The target is a biotin/lipoyl-binding protein from Desulfuromonas acetexigens, possibly a single domain of it: MTGATLFRQVGAPMPGKIFKLLVNVGDEVKAGETLLSTEAMKMETNVKAKEDGVVKEVLFKEGDQVQQGDLLVLLG

The starting binder is an antibody Fv: VH: QVQLVQSGAEVKKPGSSVKVSCKASGYTSTPYNIHWVRQAPGQGLEWMGVINISDGSTDYNQRFKGRVTITADESTSTAYMELSSLRSEDTAVYYCARELEFLKVLAYWGQGTLVTVSS VL: DIVMTQTPLSLSVTPGQPASISCRSSRSALDSDGLNNLHWYLQKPGQSPQLLIYKASNPLIGVPDRFSGSGSGTDFTLKISRVEAEDVGVYYCSQFYDSQTTFGQGTKLEIK

Modelled complex:
């Protein structure tokens, strides 16, 4: 695919709870930067930006349960 | 997932009112908007109105003017839709839906609340 | 008032074959930011509507690759490259304008 998508959708990689939320709407982020972490079975998993962008939406707060594929952050 | 949980089904008599609740969780952006959409049996989707949970501002489909009141309680992240002077044609499933404000789209929907209006 | 017109209103498709649904708006969905506030939803039997495509052509995360959207202004198309049994339901287009949403009449997709 050669076209840039209008917005980047950051999804939950697996079921778990939002453990740390490290960004707010309006923050600039770089590729590789951790946006949040999730916890399942006492194991923390970092969720990272795949590309540079600005945080446009944050859909969950710390402690919220998420399922694999849930939209967590929208980057623009 | 973003979760919108609505109050349970209701059976109402003509001329009465119904108030349906919609509790949102997982949303952290402000301001945010909750929409109400209904669907009569076998019919399509009909937009009723919207409320901004944070400031209480509303907008309504003119077809319902005077009969629909949408309110919210920000402290509980709950929106309410009240439809008055019920008629049999108001029998429908009533949905709430969460707008993703930046995308201007109704991205997440509640499970729906069946309201049956019969004598 | 905005009128959203879908064609066809009903569609019967053999599994594995493509499907195409048209949505026409009485008002251009193109916004000042150069994007179209035209969206597609699927309502599977007995379920709430679910968002498939936002801003005309952008699949929501988790939507299968066989779904695509195209068009701009007043004419839009949803395509399913290979219909599967789970795609059965009613498809709606919608336009967002001035805080309000207008839906098309719906297109019922069935497997034959």
């Amino acid at each position: 695919m050669t076209g840039a998508t209008l917005f980047r959708q950051v999804g939950a990689p697996m079921p778990g709870k939002i453990f740390k939320l490290l960004v707010n709407v309006g923050d600039e982020v770089k590729a590789g930067e951790t946006l949040l972490s999730t916890e399942a079975m006492k194991m923390e998993t970092n969720v990272k930006a795949k590309e540079d962008g600005v945080v446009k939406e944050v859909l969950f707060k710390e402690g919220d349960q998420v399922q694999q594929g849930d939209l967590l952050v929208l980057l623009g | 997932q973003v979760q919108l949980v609505q109050s349970g089904a209701e059976v109402k008599k003509p001329g009465s009112s119904v108030k349906v609740s919609c509790k949102a969780s997982g949303y952290t952006s402000t301001p945010y908007n909750i929409h109400w959409v209904r669907q009569a049996p076998g019919q399509g989707l009909e937009w009723m109105g919207v409320i901004n949970i944070s400031d209480g501002s509303t907008d309504y489909n003119q077809r319902f003017k005077g009969r629909v009141t949408i309110t919210a309680d920000e402290s509980t992240s709950t929106a309410y839709m009240e439809l008055s002077s019920l008629r049999s044609e108001d029998t429908a499933v009533y949905y709430c839906a969460r707008e993703l404000e930046f995308l201007k789209v109704l991205a997440y929907w509640g499970q729906g609340t069946l309201v049956t209006v019969s004598s | 008032d905005i009128v959203m017109t879908q064609t066809p209103l009903s569609l019967s498709v053999t599994p594995g074959q493509p499907a195409s649904i048209s949505c026409r708006s009485s008002r251009s969905a193109l916004d000042s930011d150069g994007l179209n506030n035209l969206h597609w939803y699927l309502q599977k039997p007995g379920q709430s509507p679910q968002l498939l495509i936002y801003k005309a052509s952008n699949p929501l995360i988790g939507v299968p690759d066989r779904f695509s959207g195209s068009g701009s202004g007043t004419d839009f198309t949803l395509k399913i490259s290979r219909v599967e049994a789970e795609d059965v339901g009613v498809y709606y287009c919608s336009q967002f304008y001035d805080s309000q949403t207008t839906f098309g009449q719906g297109t019922k997709l069935e497997i034959k």

Every complex here is a model, and every binding outcome is a prediction drawn from those models rather than a measurement. The starting Fv has no reliable placement on the target. Binder residues are marked HC (heavy chain) or LC (light chain) and numbered sequentially along each chain; unmarked residues belong to the target.

## Mutant 1: HC L100Y + LC L60S

HC L100 sits in CDR-H3 and LC L60 in CDR-L2, neither with known contacts. With one enlarged and the other made small and polar, the binder is predicted to lose affinity relative to the start. It still has no settled position, so contacts cannot explain the loss.

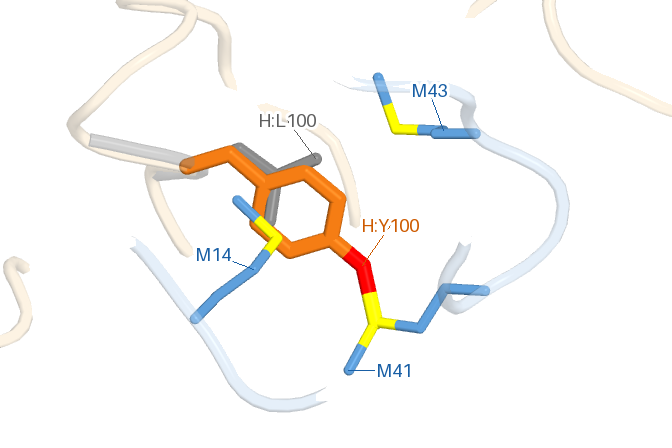
HC L100Y near target M14, M41 and M43, with the old binder overlaid on the new pose, the old side chain gray, the new one orange and target residues blue. Dashes in these pictures mark polar contacts in a single prediction; only those that persist from model to model count as bonds in the text.

## Mutant 2: HC F102I + LC L35F

These mutations remove a ring from CDR-H3 and add one to CDR-L1, again without established contacts. Predicted binding is about unchanged. The placement remains uncertain, and the starting design stays.

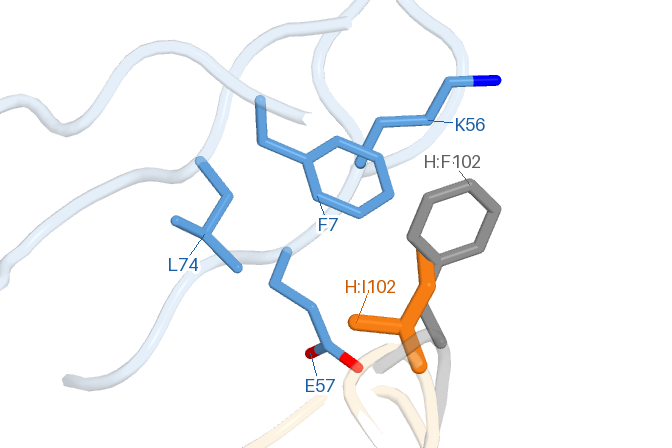
HC F102I with target F7, K56, E57 and L74.

## Mutant 3: HC Y27F + HC L100V

HC Y27, in CDR-H1, loses its hydroxyl and HC L100 is shortened; neither has a defined partner. Modelled binding deteriorates relative to the start. There is still no dependable interface from which to read a cause.

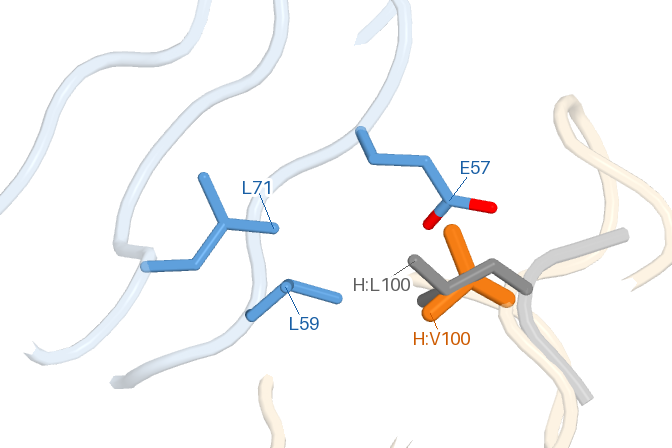
HC L100V with target E57, L59 and L71.

## Mutant 4: HC F102Y + HC Y108F

Two CDR-H3 aromatics without assigned contacts change in opposite directions, one gaining a hydroxyl and the other losing one. The mutant is predicted to bind more tightly and becomes the best design so far.

The Fv now takes a definite position, with HC Y102 against K56 on a target strand and HC F108 against L59 in a loop. Tyrosine plausibly suits a lysine's long, charge-tipped side chain, and phenylalanine a nonpolar leucine, though either mutation could be responsible.

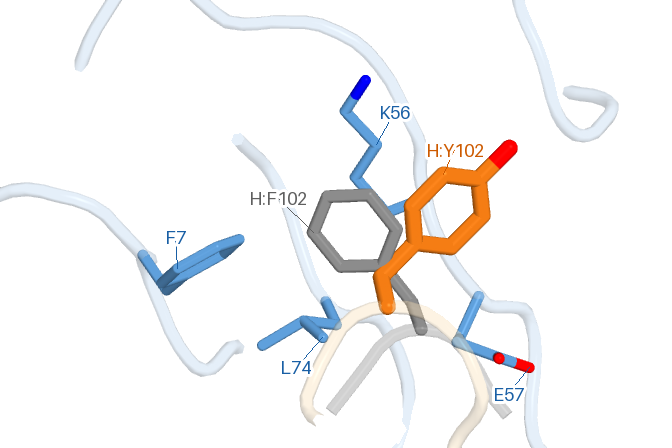
HC F102Y with target F7, K56, E57 and L74.

## Mutant 5: HC T28S + HC E101L

HC T28, in CDR-H1, rests against K61, while HC E101, in CDR-H3, has a backbone hydrogen bond with E57. The pair is likely neutral for binding and is not kept.

HC S28 only grazes E57 and V58, and the main-chain bond between HC G26 and F60 disappears. HC L101 keeps the bond with E57, suggesting that this position contributes mainly through its backbone.

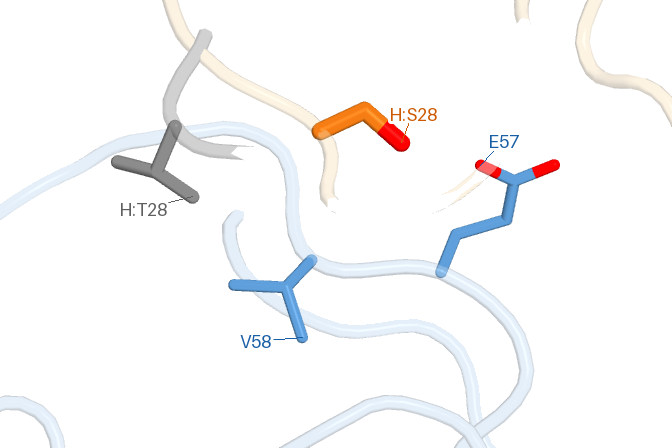
HC T28S with target E57 and V58, the old binder overlaid on the new pose.

## Mutant 6: HC Y27E + HC L103Y

HC Y27 lies against L59, and HC L103, in CDR-H3, contacts F7 and L74. The mutations are predicted to reduce affinity sharply.

The Fv loses its defined position. A carboxylate is a poor partner for leucine, and a tyrosine may be too bulky between F7 and L74; either could account for the loss.

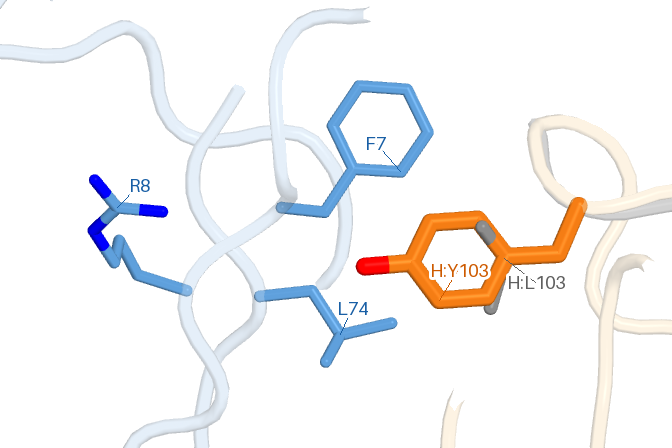
HC L103Y with target F7, R8 and L74.

## Mutant 7: HC R98S + LC I61A

HC R98, at the base of CDR-H3, forms a salt bridge with E57. LC I61, in CDR-L2, contacts Q9 and L71 and has a backbone hydrogen bond with Q9. With both truncated, the binder is expected to show a large loss in affinity.

No reliable placement survives. Serine cannot replace the charge pair and alanine offers little nonpolar surface, but their effects cannot be separated.

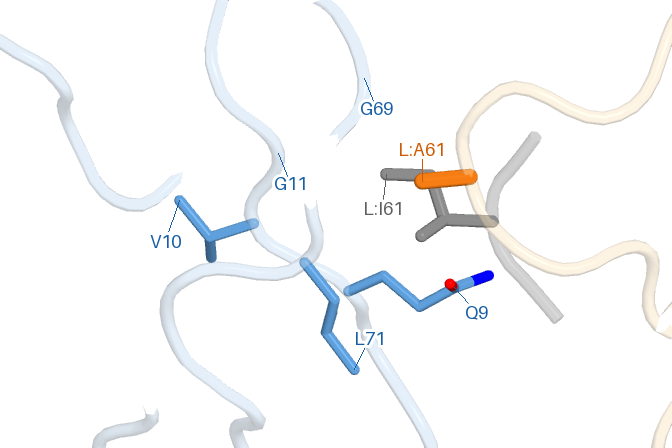
LC I61A with target Q9, V10, G11, G69 and L71.

## Mutant 8: HC L100V + LC Y54D

HC L100 sits against E57 and L59, and the framework residue LC Y54 against Q9. Predicted binding is much reduced.

The binding mode again becomes uncertain. Valine may not reach as far as leucine, while aspartate replaces a broad ring with a short, charged group that is costly to bury.

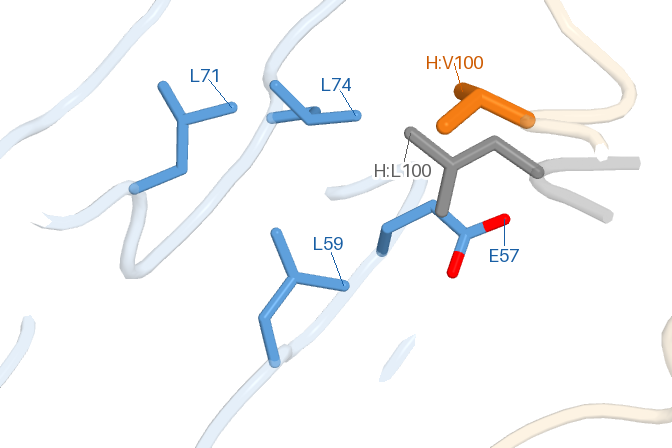
HC L100V with target E57, L59, L71 and L74.

## Mutant 9: HC T30S + LC N58Y

HC T30, in CDR-H1, contacts V25, and LC N58, in CDR-L2, just brushes G3. Modelled binding improves, and both mutations enter the best design so far.

LC Y58 now lies against F7 in the target's N-terminal loop, and HC V2 meets F60. HC S30 only skims V25, while the HC G26–F60 bond, the HC T28–K61 contact and the HC R98–E57 salt bridge all go. The new aromatic contact is a plausible source of the gain, though it is not tested alone. The salt bridge appears dispensable.

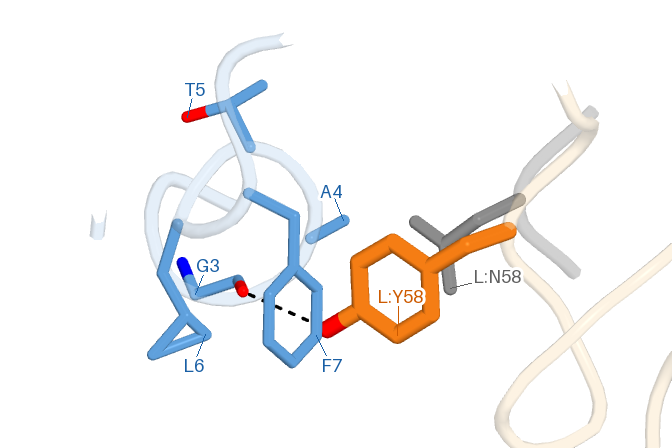
LC N58Y with target G3, A4, T5, L6 and F7.

## Mutant 10: HC Y27D + HC L100A

HC Y27 now lightly touches L59 and K61, and HC L100 rests on E57. This mutant is probably far looser than the best design so far.

It cannot be placed with confidence. As in mutant 6, an acid at HC 27 may be unwelcome near this partly nonpolar loop, and alanine gives up most of the leucine's packing surface.

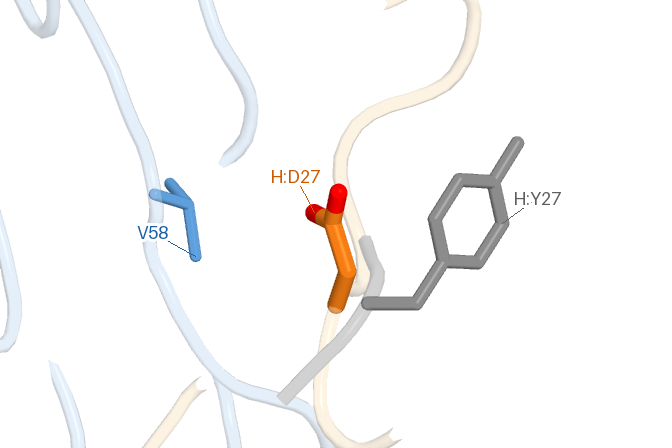
HC Y27D with target V58.

## Mutant 11: LC L60F + LC Q100R

LC L60 makes glancing contact with Q9, while LC Q100, in CDR-L3, has no persistent partner. The pair is likely neutral for binding and is left behind.

LC F60 reaches L71, and LC R100 stays clear of the target. The added hydrophobic contact brings no apparent benefit, perhaps because it is peripheral.

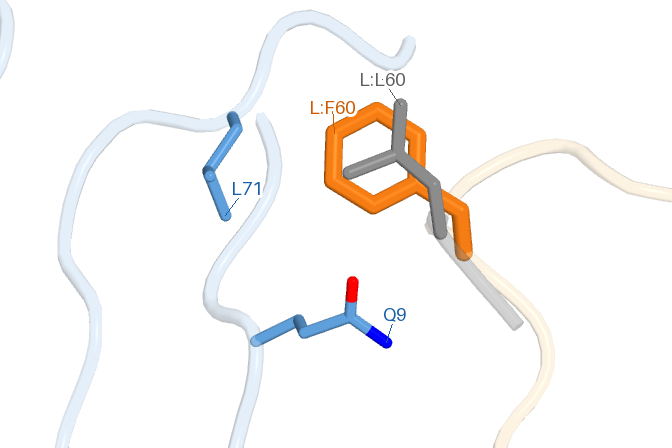
LC L60F with target Q9 and L71.

## Mutant 12: HC S30G + LC Y58W

HC S30 skims V25, and LC Y58 lies against F7. The mutations are predicted to reduce affinity.

LC W58 contacts A4 as well as F7, but HC G30 no longer holds any contact and HC V2 leaves F60. The larger ring may shift the Fv, or glycine may loosen CDR-H1.

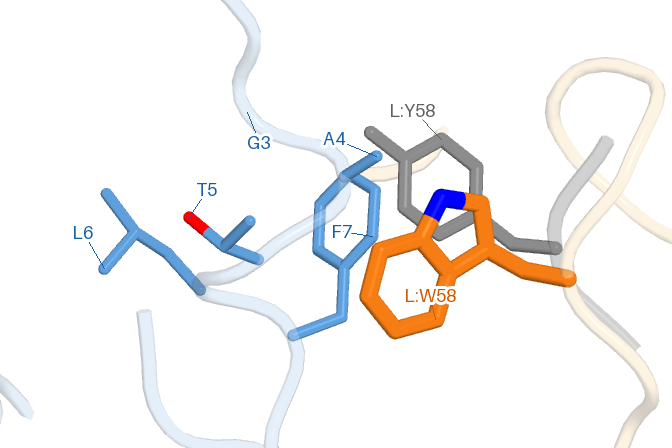
LC Y58W with target G3, A4, T5, L6 and F7.

## Mutant 13: HC S30G + HC Y102H

HC S30 has only its light contact with V25, whereas HC Y102 nestles among F7, K56 and G76 and has a backbone hydrogen bond with E57. The binder is predicted to show a large loss in affinity.

Its position becomes undefined. Since mutant 12 stays in place with the same glycine, histidine is the likelier cause, perhaps being too small and polar for this site.

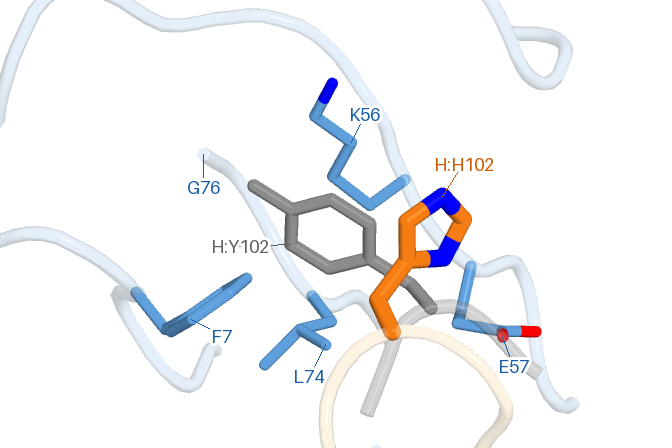
HC Y102H with target F7, K56, E57, L74 and G76.

## Mutant 14: HC Y27F + LC P59S

HC Y27 brushes L59 and K61, and LC P59, in CDR-L2, has a backbone hydrogen bond with Q9. Predicted binding is reduced.

HC F27 settles against L59, and LC S59 keeps the Q9 bond while adding a main-chain bond with A4. The HC G26–F60 bond and HC R98–E57 salt bridge return. However, HC E101 comes close to the like-charged E57, HC Q1 loses its backbone bond with D70, and LC K55 and LC Y58 both leave F7. Those costs seem to outweigh the gains, and the proline may have been holding CDR-L2 in shape.

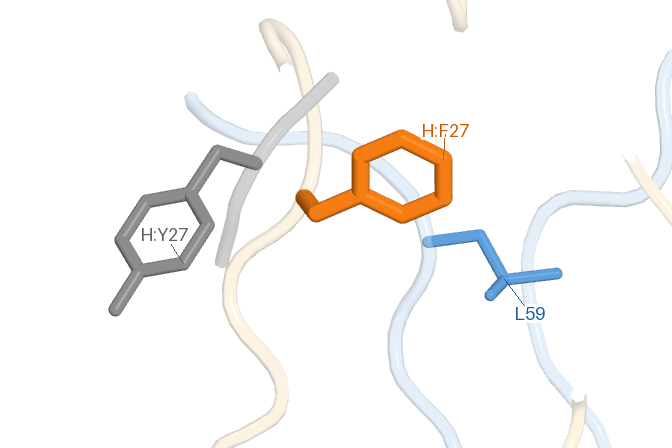
HC Y27F with target L59.

## Mutant 15: LC L35N + LC Y54F

LC L35 contacts L6 and F7, and LC Y54 contacts F7 and Q9. Modelled binding improves greatly, making this the best design so far.

LC N35 touches F7 but not L6, and LC F54 keeps both partners. The contacts do not explain so large a gain. Removing the hydroxyl may spare a buried polar group, or asparagine may better suit a partly exposed spot.

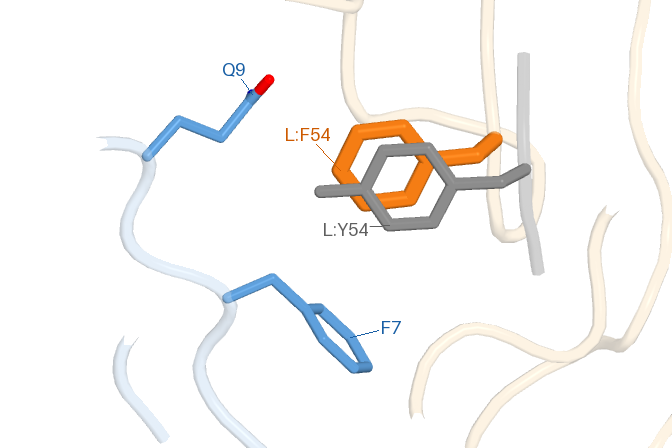
LC Y54F with target F7 and Q9.

## Mutant 16: LC Y58E + LC I61V

LC Y58 lies against F7, and LC I61 contacts Q9 and L71, with its backbone bond to Q9. The mutant is probably far looser than the best design so far and is not kept.

Both new residues retain those partners, but backbone bonds from HC Q1 to D70 and from HC Y27 to L59 are lost. Glutamate is presumably a poor substitute for a ring beside F7, and valine may fill its site less fully.

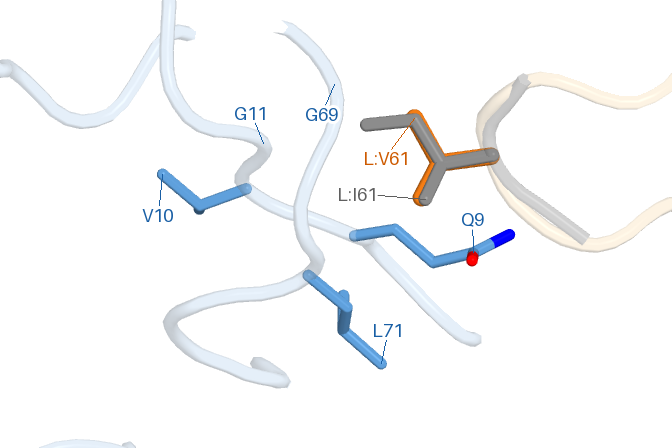
LC I61V with target Q9, V10, G11, G69 and L71.

## The overall best

The best design is mutant 15, which carries HC T30S + HC F102Y + HC Y108F + LC L35N + LC Y54F + LC N58Y. It has a confidently modelled interface and is predicted to bind far better than the start.

Its sequence is: VH: QVQLVQSGAEVKKPGSSVKVSCKASGYTSSPYNIHWVRQAPGQGLEWMGVINISDGSTDYNQRFKGRVTITADESTSTAYMELSSLRSEDTAVYYCARELEYLKVLAFWGQGTLVTVSS VL: DIVMTQTPLSLSVTPGQPASISCRSSRSALDSDGNNNLHWYLQKPGQSPQLLIFKASYPLIGVPDRFSGSGSGTDFTLKISRVEAEDVGVYYCSQFYDSQTTFGQGTKLEIK

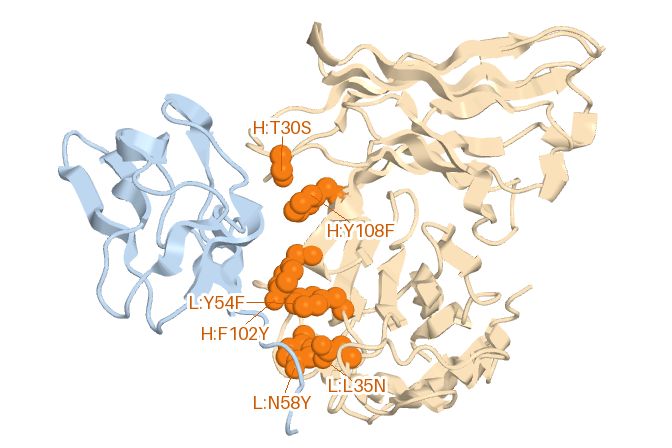
The whole final complex, with the target pale blue, the binder pale orange and side chains that differ from the start as orange spheres.

## What this target wants

The predictions favor surrounding target F7 with largely aromatic and nonpolar side chains: HC Y102, HC L103, LC F54 and LC Y58, flanked by LC N35 and LC K55. HC Y102 also spans T5, K56, L74 and G76. Next to this cluster, LC P59 and LC I61 make backbone hydrogen bonds with Q9, and the isoleucine reaches L71.

Along target E57 to K61, the models favor leucine at HC 100, phenylalanine at HC 108 and tyrosine at HC 27, with backbone bonds from HC E101 to E57 and HC Y27 to L59. HC Q1 adds one to D70.

The predictions disfavor acids in place of the rings at HC 27, LC 54 and LC 58, smaller residues at HC 100 and LC 61, histidine at HC 102 and tyrosine at HC 103. Every mutation was tested in a pair, so these assignments are inferences. Extra bulk, added hydrogen bonds and a restored salt bridge do not reliably help, and the favored designs keep the packing around F7 intact.